# Nanobody substitutions against the Act minimal PKS acyl carrier protein

Target sequence: MSSISFDDLKAVIGRCIGEADGQEITEGDLGTSFSDLGYDSLAVLEIASQLQREYGLKIPDEAIESMESPQAVLDYVNTSLAAV

Starting nanobody (VHH) sequence: EVQLLESGGGEVQPGGSLRLSCAASGFTFGDNAMSWYRQAPGKQREWVSTIYPKGTTNYAESVKGRFTISRDNAKNTLYLQMSSLRAEDTAVYYCAKRGRGSFGLRYYVFGPDYWGQGTLVTVKP

Co-folded model of the target and the binder:
């Protein structure tokens, strides 16, 4: 596997935050900070942990700190998958 | 009951301006992200812009620099200021409430869960 899609990321996020009213985030949200989307540092950490489990990645703490938006997560993961 | 009612559409010449409004009721307006979408004849509905509860805004590339989303939480009203309008901006414009989840003391923004009926914007060729 050399990349994940926005739909793959949506599924991971959904598994981390459980059931909620409304739909998952949309493509228009990719560039929006997690803070503006209502995610705190624990939620972002949970998302990173789930990605490590599902895709066999190792995500260093400093990379998690730089994941300011869903787009930043996609960029990091896809760069990591391409390097393997 | 959530209700969203768009207004302000009409006919305009290229290069012209319009301001769309969306009157919202049935929910705590300021706690929810709000979006504008549009649907041109024969095309899929497309995202235009979002404003988040903390005030951050985001725009589709095709409208950046021309459209401005804003909100007035005291009036429960969402706005879209459109300028430098082009023929390709002709569409029905929809106000959308973004879903909001909660988990403990955290509130997450989700995709659209309620839509208005739309207001038509026609930019004459």
């Amino acid at each position: 596997m050399s990349s994940i899609s926005f739909d793959d990321l949506k599924a991971v996020i959904g598994r981390c935050i459980g059931e909620a009213d409304g739909q998952e985030i949309t493509e228009g949200d990719l560039g929006t900070s997690f803070s503006d989307l209502g995610y705190d540092s624990l939620a972002v950490l949970e998302i990173a942990s789930q990605l490590q489990r599902e895709y066999g990645l190792k995500i260093p703490d400093e990379a998690i700190e730089s994941m300011e938006s869903p787009q930043a997560v996609l960029d990091y993961v896809n760069t990591s998958l391409a390097a393997v | 009951e959530v209700q969203l009612l768009e207004s302000g559409g009409g006919e305009v010449q290229p290069g012209g301006s319009l301001r769309l409004s969306c009157a919202a009721s049935g929910f705590t307006f300021g706690d929810n992200a709000m979006s504008w979408y549009r649907q041109a004849p024969g095309k899929q509905r497309e995202w235009v812009s979002t404003i988040y509860p903390k005030g951050t805004t985001n725009y589709a590339e095709s409208v950046k620099g021309r459209f401005t989303i804003s909100r007035d939480n005291a009036k429960n009203t969402l706005y879209l200021q459109m300028s430098s309008l082009r023929a390709e901006d002709t569409a029905v414009y929809y106000c959308a409430k973004r879903g909001r989840g909660s988990f403990g003391l955290r509130y997450y923004v989700f995709g659209p869960d309620y839509w208005g009926q739309g207001t038509l914007v026609t930019v004459k060729p």

The target is the Act minimal polyketide synthase (PKS) acyl carrier protein from actinomycetes. The site spans helices and loops, mixing acidic residues such as Asp29, Asp36 and Asp40 with the hydrophobic Ile17 and Leu37. The starting nanobody meets it through CDR2, CDR3 and framework Trp47, which rests against target Gly28.

All structures and binding effects described here are computed, and none has been measured. Numbering is sequential along each chain and follows no antibody scheme. Every substitution is in the nanobody, and each mutant is compared with its parent, the best design up to that point.

## Thr56→Met

Thr56 in CDR2 lies against target Asp36 and hydrogen-bonds to it. Methionine here is predicted to impair binding, so the starting design stays the parent. The mutant has no reliable pose, but methionine lacks a hydroxyl and probably leaves the aspartate beside a long, nonpolar side chain.

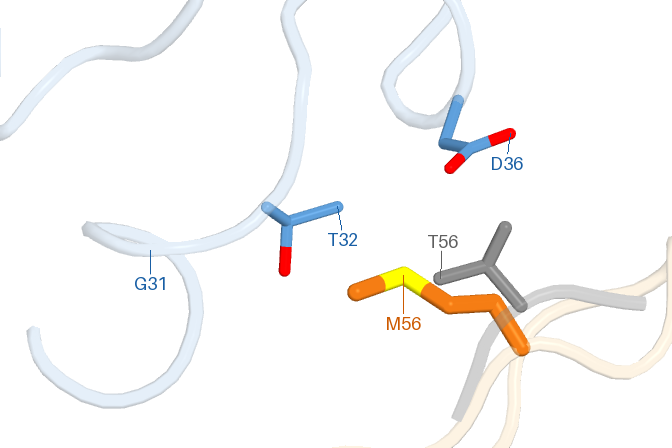
Thr56→Met near target Gly31, Thr32 and Asp36, with the old side chain in gray, the new one in orange and target residues in blue. Each close-up shows one of several predicted models, with close polar atoms joined by dashes; only those that persist from model to model count as bonds in the text.

## Lys54→His and Thr56→Val

In CDR2, Lys54 hydrogen-bonds to the backbone and side chain of target Ser35, while Thr56 bonds to target Asp36. The double mutant is expected to be a weaker binder and is set aside. Its placement on the target is uncertain. Valine lacks threonine's hydroxyl and histidine has less reach than lysine, so either could contribute.

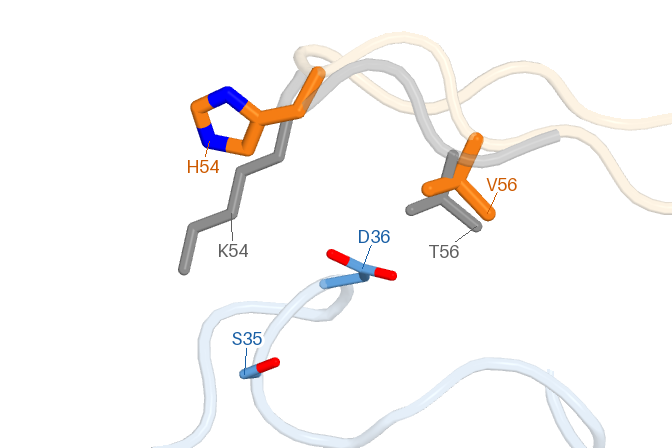
Lys54→His and Thr56→Val beside target Ser35 and Asp36.

## Thr56→Ser

This substitution removes a methyl group from the threonine that touches and hydrogen-bonds to target Asp36. It is predicted to improve binding, and the mutant becomes the parent. Ser56 keeps the hydrogen bond without the packing contact, which suggests that the hydroxyl is the useful part and fits more easily without the methyl.

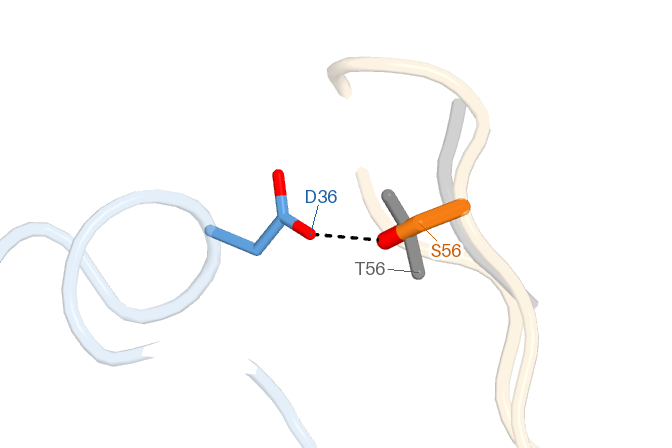
Thr56→Ser beside target Asp36.

## Tyr52→Thr

Tyr52 in CDR2 hydrogen-bonds to target Asp29 and Thr32 and leans on Thr32 and Leu37. With threonine in its place, the nanobody is expected to be a far weaker binder, and the parent stands. No dependable pose emerges. Threonine is probably too short to put its hydroxyl where tyrosine does or to cover the same surface.

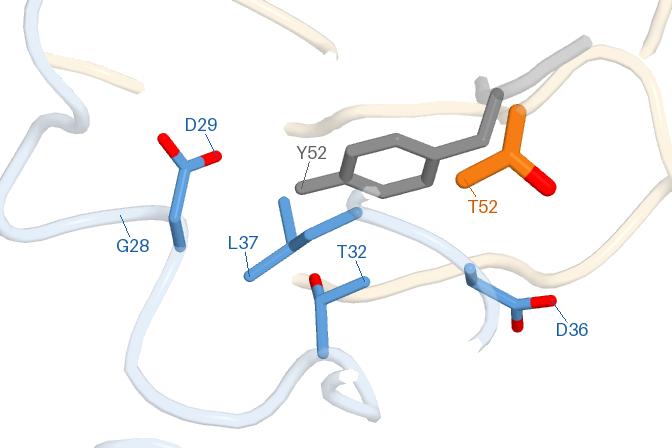
Tyr52→Thr with target Asp29, Thr32 and Leu37.

## Ser56→His

The parent's Ser56 hydrogen-bonds to target Asp36. Histidine is predicted to impair binding severely, so serine stays. The new contacts cannot be assigned with confidence. Histidine can form hydrogen bonds, but together with the methionine result, this suggests that the position suits a small hydroxyl-bearing side chain.

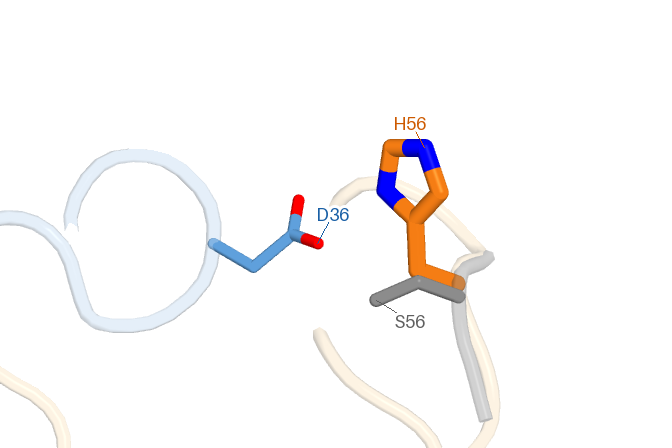
Ser56→His beside target Asp36.

## Phe110→Arg

Phe110 in CDR3 sits against target Ile17 and Gln23. The arginine mutant is expected to be a stronger binder and takes over as the parent.

Arg110 still touches target Gln23 and adds salt bridges to Glu19 and Asp21, so the likely benefit is a positive charge matched to an acidic loop. Elsewhere, nanobody Phe103 gains contact with target Ala43, and nanobody Tyr108 gains a hydrogen bond to target Glu19. The backbone bond between nanobody Gly111 and target Glu24 is lost.

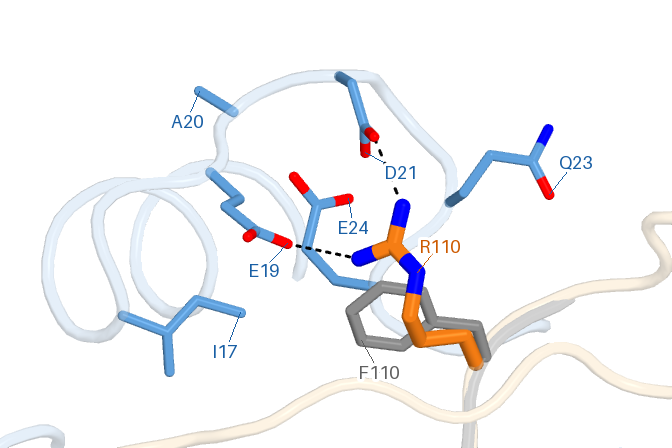
Phe110→Arg among target Ile17, Glu19, Asp21 and Gln23.

## Lys54→Arg and Phe103→Leu

Lys54 hydrogen-bonds to target Ser35, and Phe103 in CDR3 rests on target Ile17 and Ala43. Together the substitutions are predicted to improve binding, and both are carried forward in the new parent.

Arg54 keeps the bonds to target Ser35 and adds a salt bridge to Asp36. Leu103 only grazes the target around Ile17 and Ala43, and nanobody Arg106 loses its packing and salt bridge with target Asp40. The new bridge is a plausible source of the gain, but neither substitution is tested alone.

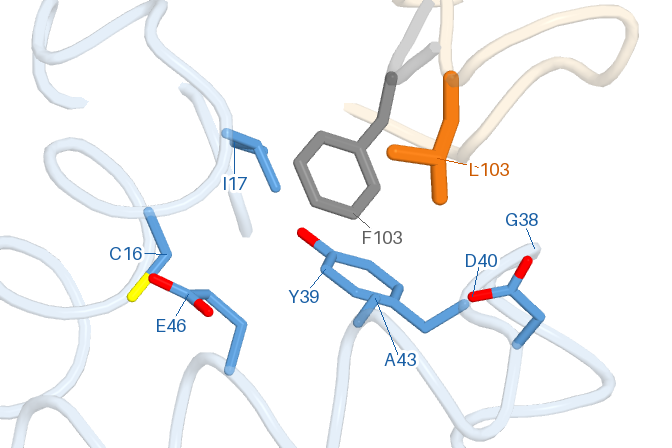
Phe103→Leu near target Ile17, Tyr39, Asp40 and Ala43.

## Arg98→Tyr

Arg98 in CDR3 forms a salt bridge with target Asp29. Tyrosine is predicted to impair binding greatly and is not kept. The mutant cannot be placed reliably, but a neutral ring cannot replace the charge pairing, which probably helps anchor the loop.

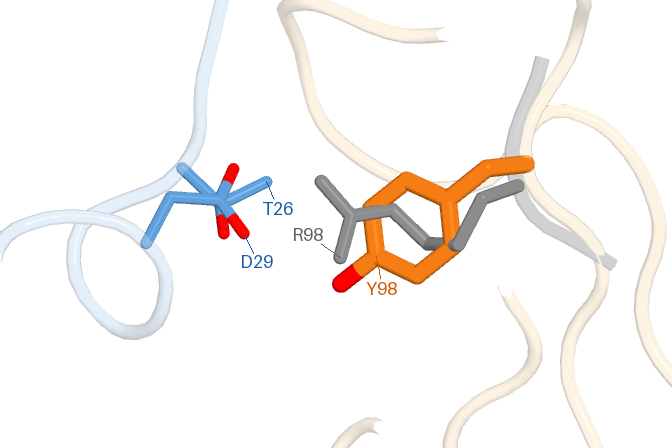
Arg98→Tyr laid onto the parent's pose, with target Thr26 and Asp29.

## Pro112→Gln

Pro112 in CDR3 only brushes target Gln23 and Thr26. The glutamine mutant is expected to be a much weaker binder, so proline remains. There is no trustworthy pose, and the light contacts of proline do not explain so large an effect. Its rigid ring may help hold CDR3 in shape.

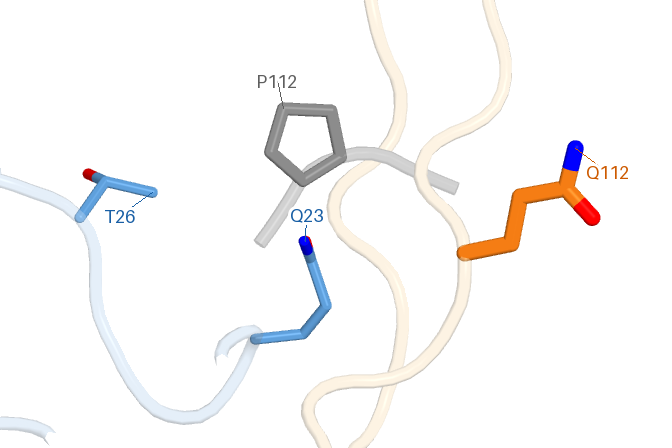
Pro112→Gln laid onto the parent's pose, with target Gln23 and Thr26.

## Arg54→Lys and Asn58→Asp

Arg54 engages target Ser35 and Asp36, while Asn58, also in CDR2, hydrogen-bonds to target Thr32 and the backbone of Gly28. This pair is predicted to impair binding sharply, and the parent is unchanged.

Lys54 keeps the bonds to target Ser35 but loses the Asp36 bridge. Asp58 keeps the bond to target Thr32 but loses the one to Gly28, and nanobody Arg106 again touches target Asp40. The lost contacts and an added negative charge on an acidic surface could all matter, though the effects of the substitutions cannot be separated.

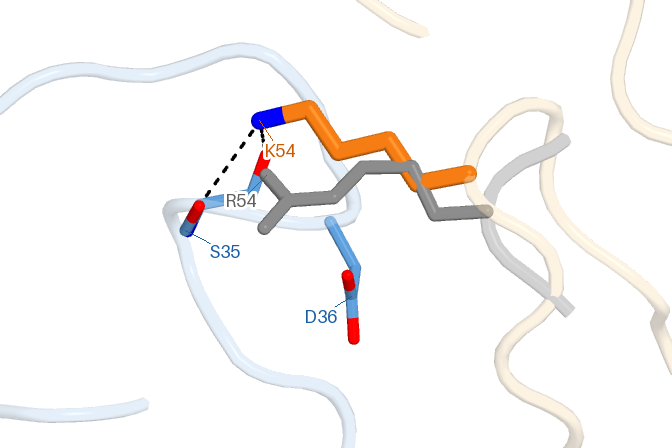
Arg54→Lys beside target Ser35 and Asp36.

## Gly101→Asn and Arg110→Asp

Gly101 in CDR3 has no consistent contact with the target, whereas Arg110 pairs with target Glu19 and Asp21 and touches Gln23. The mutant is expected to be a far weaker binder and is dropped. Its pose is unresolved. Aspartate would likely be repelled by the acidic loop, but replacing a flexible glycine could also distort CDR3.

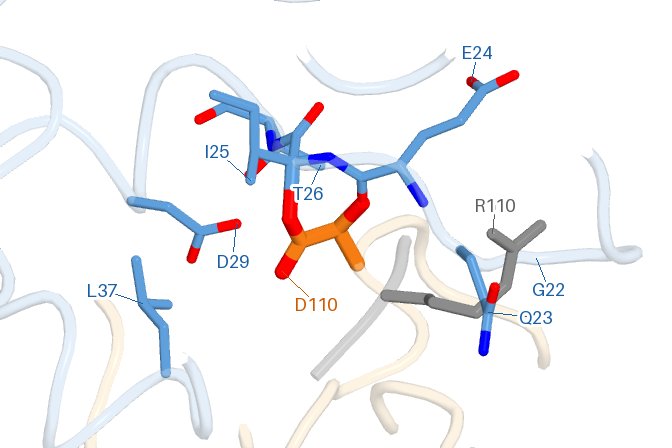
Arg110→Asp near target Gln23, Glu24, Thr26 and Asp29.

## Val109→Leu

Val109 in CDR3 nestles against target Leu37, and their backbones share a hydrogen bond. Leucine is predicted to impair binding markedly, so valine is retained. Leu109 preserves both interactions, while neighboring Tyr108 loses contact with target Gly38. The larger side chain may nudge the loop, although this small change in contacts hardly explains the size of the effect.

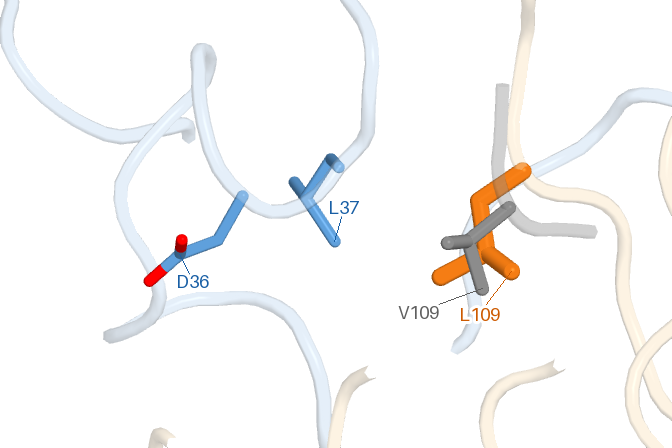
Val109→Leu beside target Asp36 and Leu37.

## Tyr52→His

Tyr52 bonds to target Asp29 and Thr32 and covers Thr32 and Leu37. With histidine here, the nanobody is expected to be a much weaker binder, and the parent stands.

His52 touches target Thr32 and Asp36 but makes none of tyrosine's hydrogen bonds. Nanobody Asn58 also loses its bond to target Gly28. The smaller ring apparently cannot reach the same polar partners.

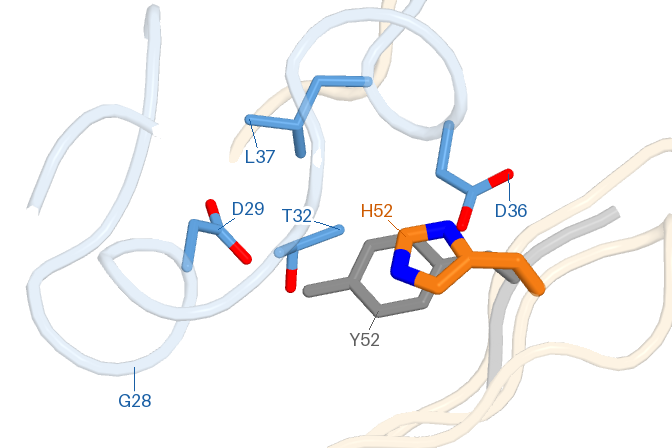
Tyr52→His with target Asp29, Thr32, Asp36 and Leu37.

## Tyr52→Arg

Arginine replaces the same tyrosine, which contacts target Asp29, Thr32 and Leu37. The substitution is predicted to impair binding severely and is discarded. No clear pose is available. As with threonine and histidine, the likely cost is the loss of a ring that both packs and positions a hydroxyl, and a positive charge does not appear to compensate.

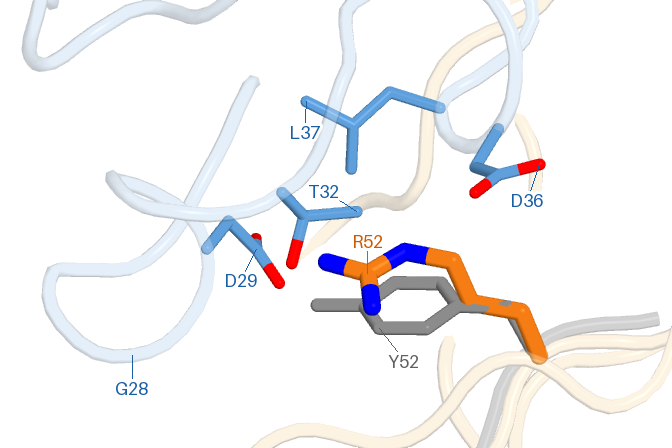
Tyr52→Arg laid onto the parent's pose, with target Asp29, Thr32 and Leu37.

## Tyr108→Phe

Tyr108 in CDR3 lies across target Ile17, Gly38 and Tyr39. The phenylalanine mutant is expected to be a weaker binder, so tyrosine stays.

Phe108 touches the same residues, and nanobody Arg106 recovers its packing and salt bridge with target Asp40, so the contacts do not explain the loss. The hydroxyl may have a polar role: it bonds to target Glu19 in an earlier parent, though that is not a steady contact in this one.

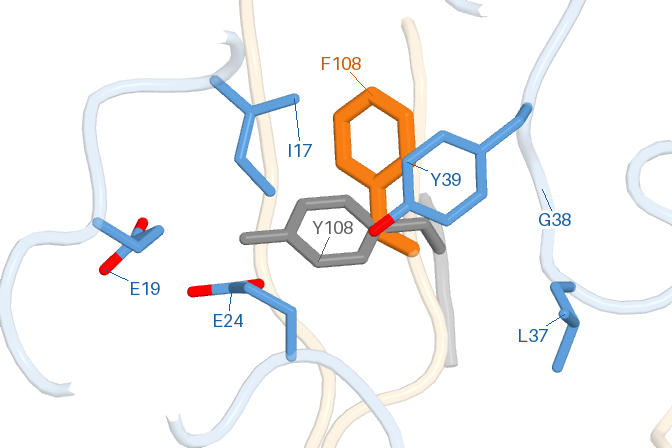
Tyr108→Phe among target Ile17, Glu19, Gly38 and Tyr39.

## Tyr108→Val

Here valine replaces the ring that covers target Ile17, Gly38 and Tyr39. The change is predicted to impair binding greatly and is not adopted.

Val108 still meets target Gly38 and Tyr39 but no longer reaches Ile17. Nanobody Leu103, Arg106 and Gly111 gain contacts with target Ala43, Asp40 and Glu24, respectively. These apparently cannot make up for the ring's hydrophobic coverage, which fits the milder result with phenylalanine.

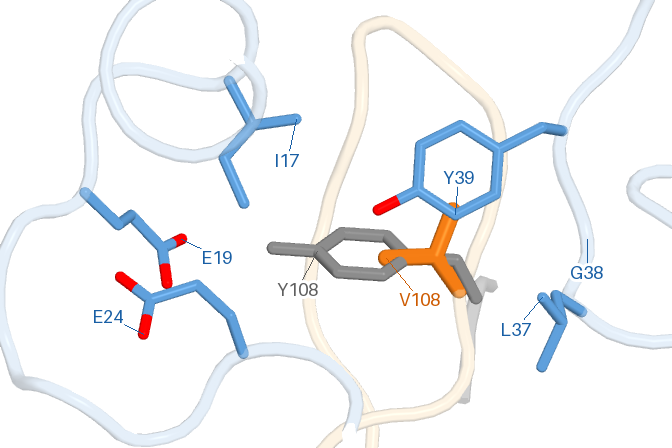
Tyr108→Val among target Ile17, Gly38 and Tyr39.

## Arg110→His

Arg110 forms salt bridges with target Glu19 and Asp21 and rests on Gln23. The histidine mutant is expected to be a far weaker binder, leaving the parent in place.

His110 touches target Gln23 and Glu24 without forming a salt bridge. Nanobody Arg54 also loses its bridge to target Asp36, while nanobody Arg106 regains its packing and bridge with target Asp40. Histidine is shorter and mostly neutral, so it is probably a poor match for the acidic loop.

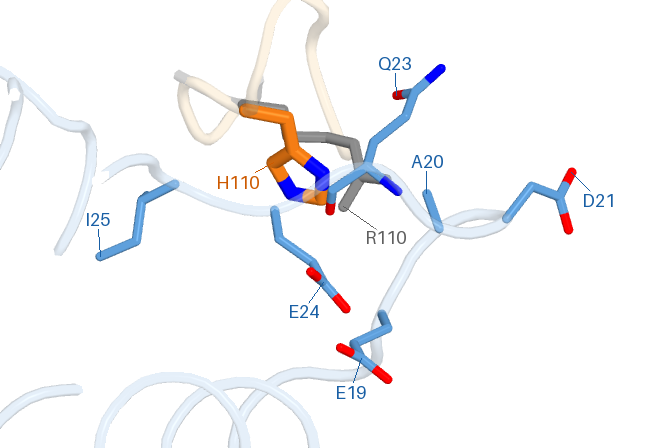
Arg110→His near target Glu19, Asp21, Gln23 and Glu24.

## Lys54→Arg, Thr56→Ser, Phe103→Leu and Phe110→Arg combined

The best design overall carries these four substitutions. It is expected to be a far stronger binder than the starting nanobody, and its interface is modelled with confidence.

Final nanobody sequence: EVQLLESGGGEVQPGGSLRLSCAASGFTFGDNAMSWYRQAPGKQREWVSTIYPRGSTNYAESVKGRFTISRDNAKNTLYLQMSSLRAEDTAVYYCAKRGRGSLGLRYYVRGPDYWGQGTLVTVKP

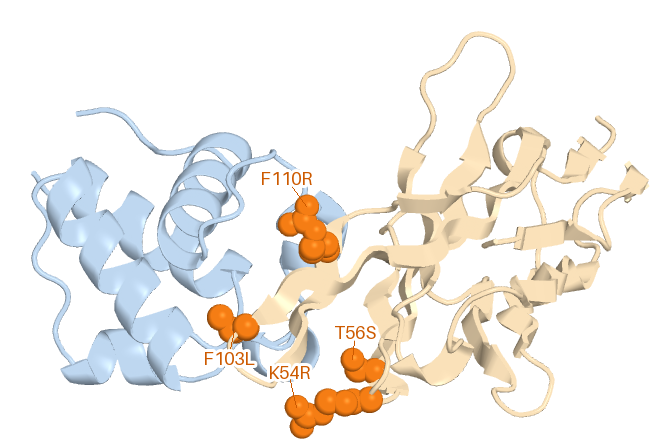
The whole final complex, with the target in pale blue, the nanobody in pale orange and the side chains that differ from the start as orange spheres.

## What this target wants from a binder

The predictions favor arginines placed against particular acidic residues: nanobody Arg98 at target Asp29, and nanobody Arg110 at target Glu19 and Asp21. Nanobody Arg54 at target Asp36 fits this pattern, although it enters only alongside Leu103. The bridge from nanobody Arg106 to target Asp40 appears dispensable.

In CDR2, they favor tyrosine at 52 for packing and hydrogen bonding around target Asp29, Thr32 and Leu37, and a small hydroxyl at 56, preferably serine. In CDR3, they favor an aromatic ring at 108, preferably tyrosine, over target Ile17, along with valine at 109 against target Leu37 and proline at 112.

They disfavor bulky side chains at nanobody position 56, leucine at 109, and the tested replacements of Tyr52, Arg98 and Arg110. Aspartate at nanobody position 58 or 110 also looks best avoided on this acidic surface, though each is seen only in a double mutant.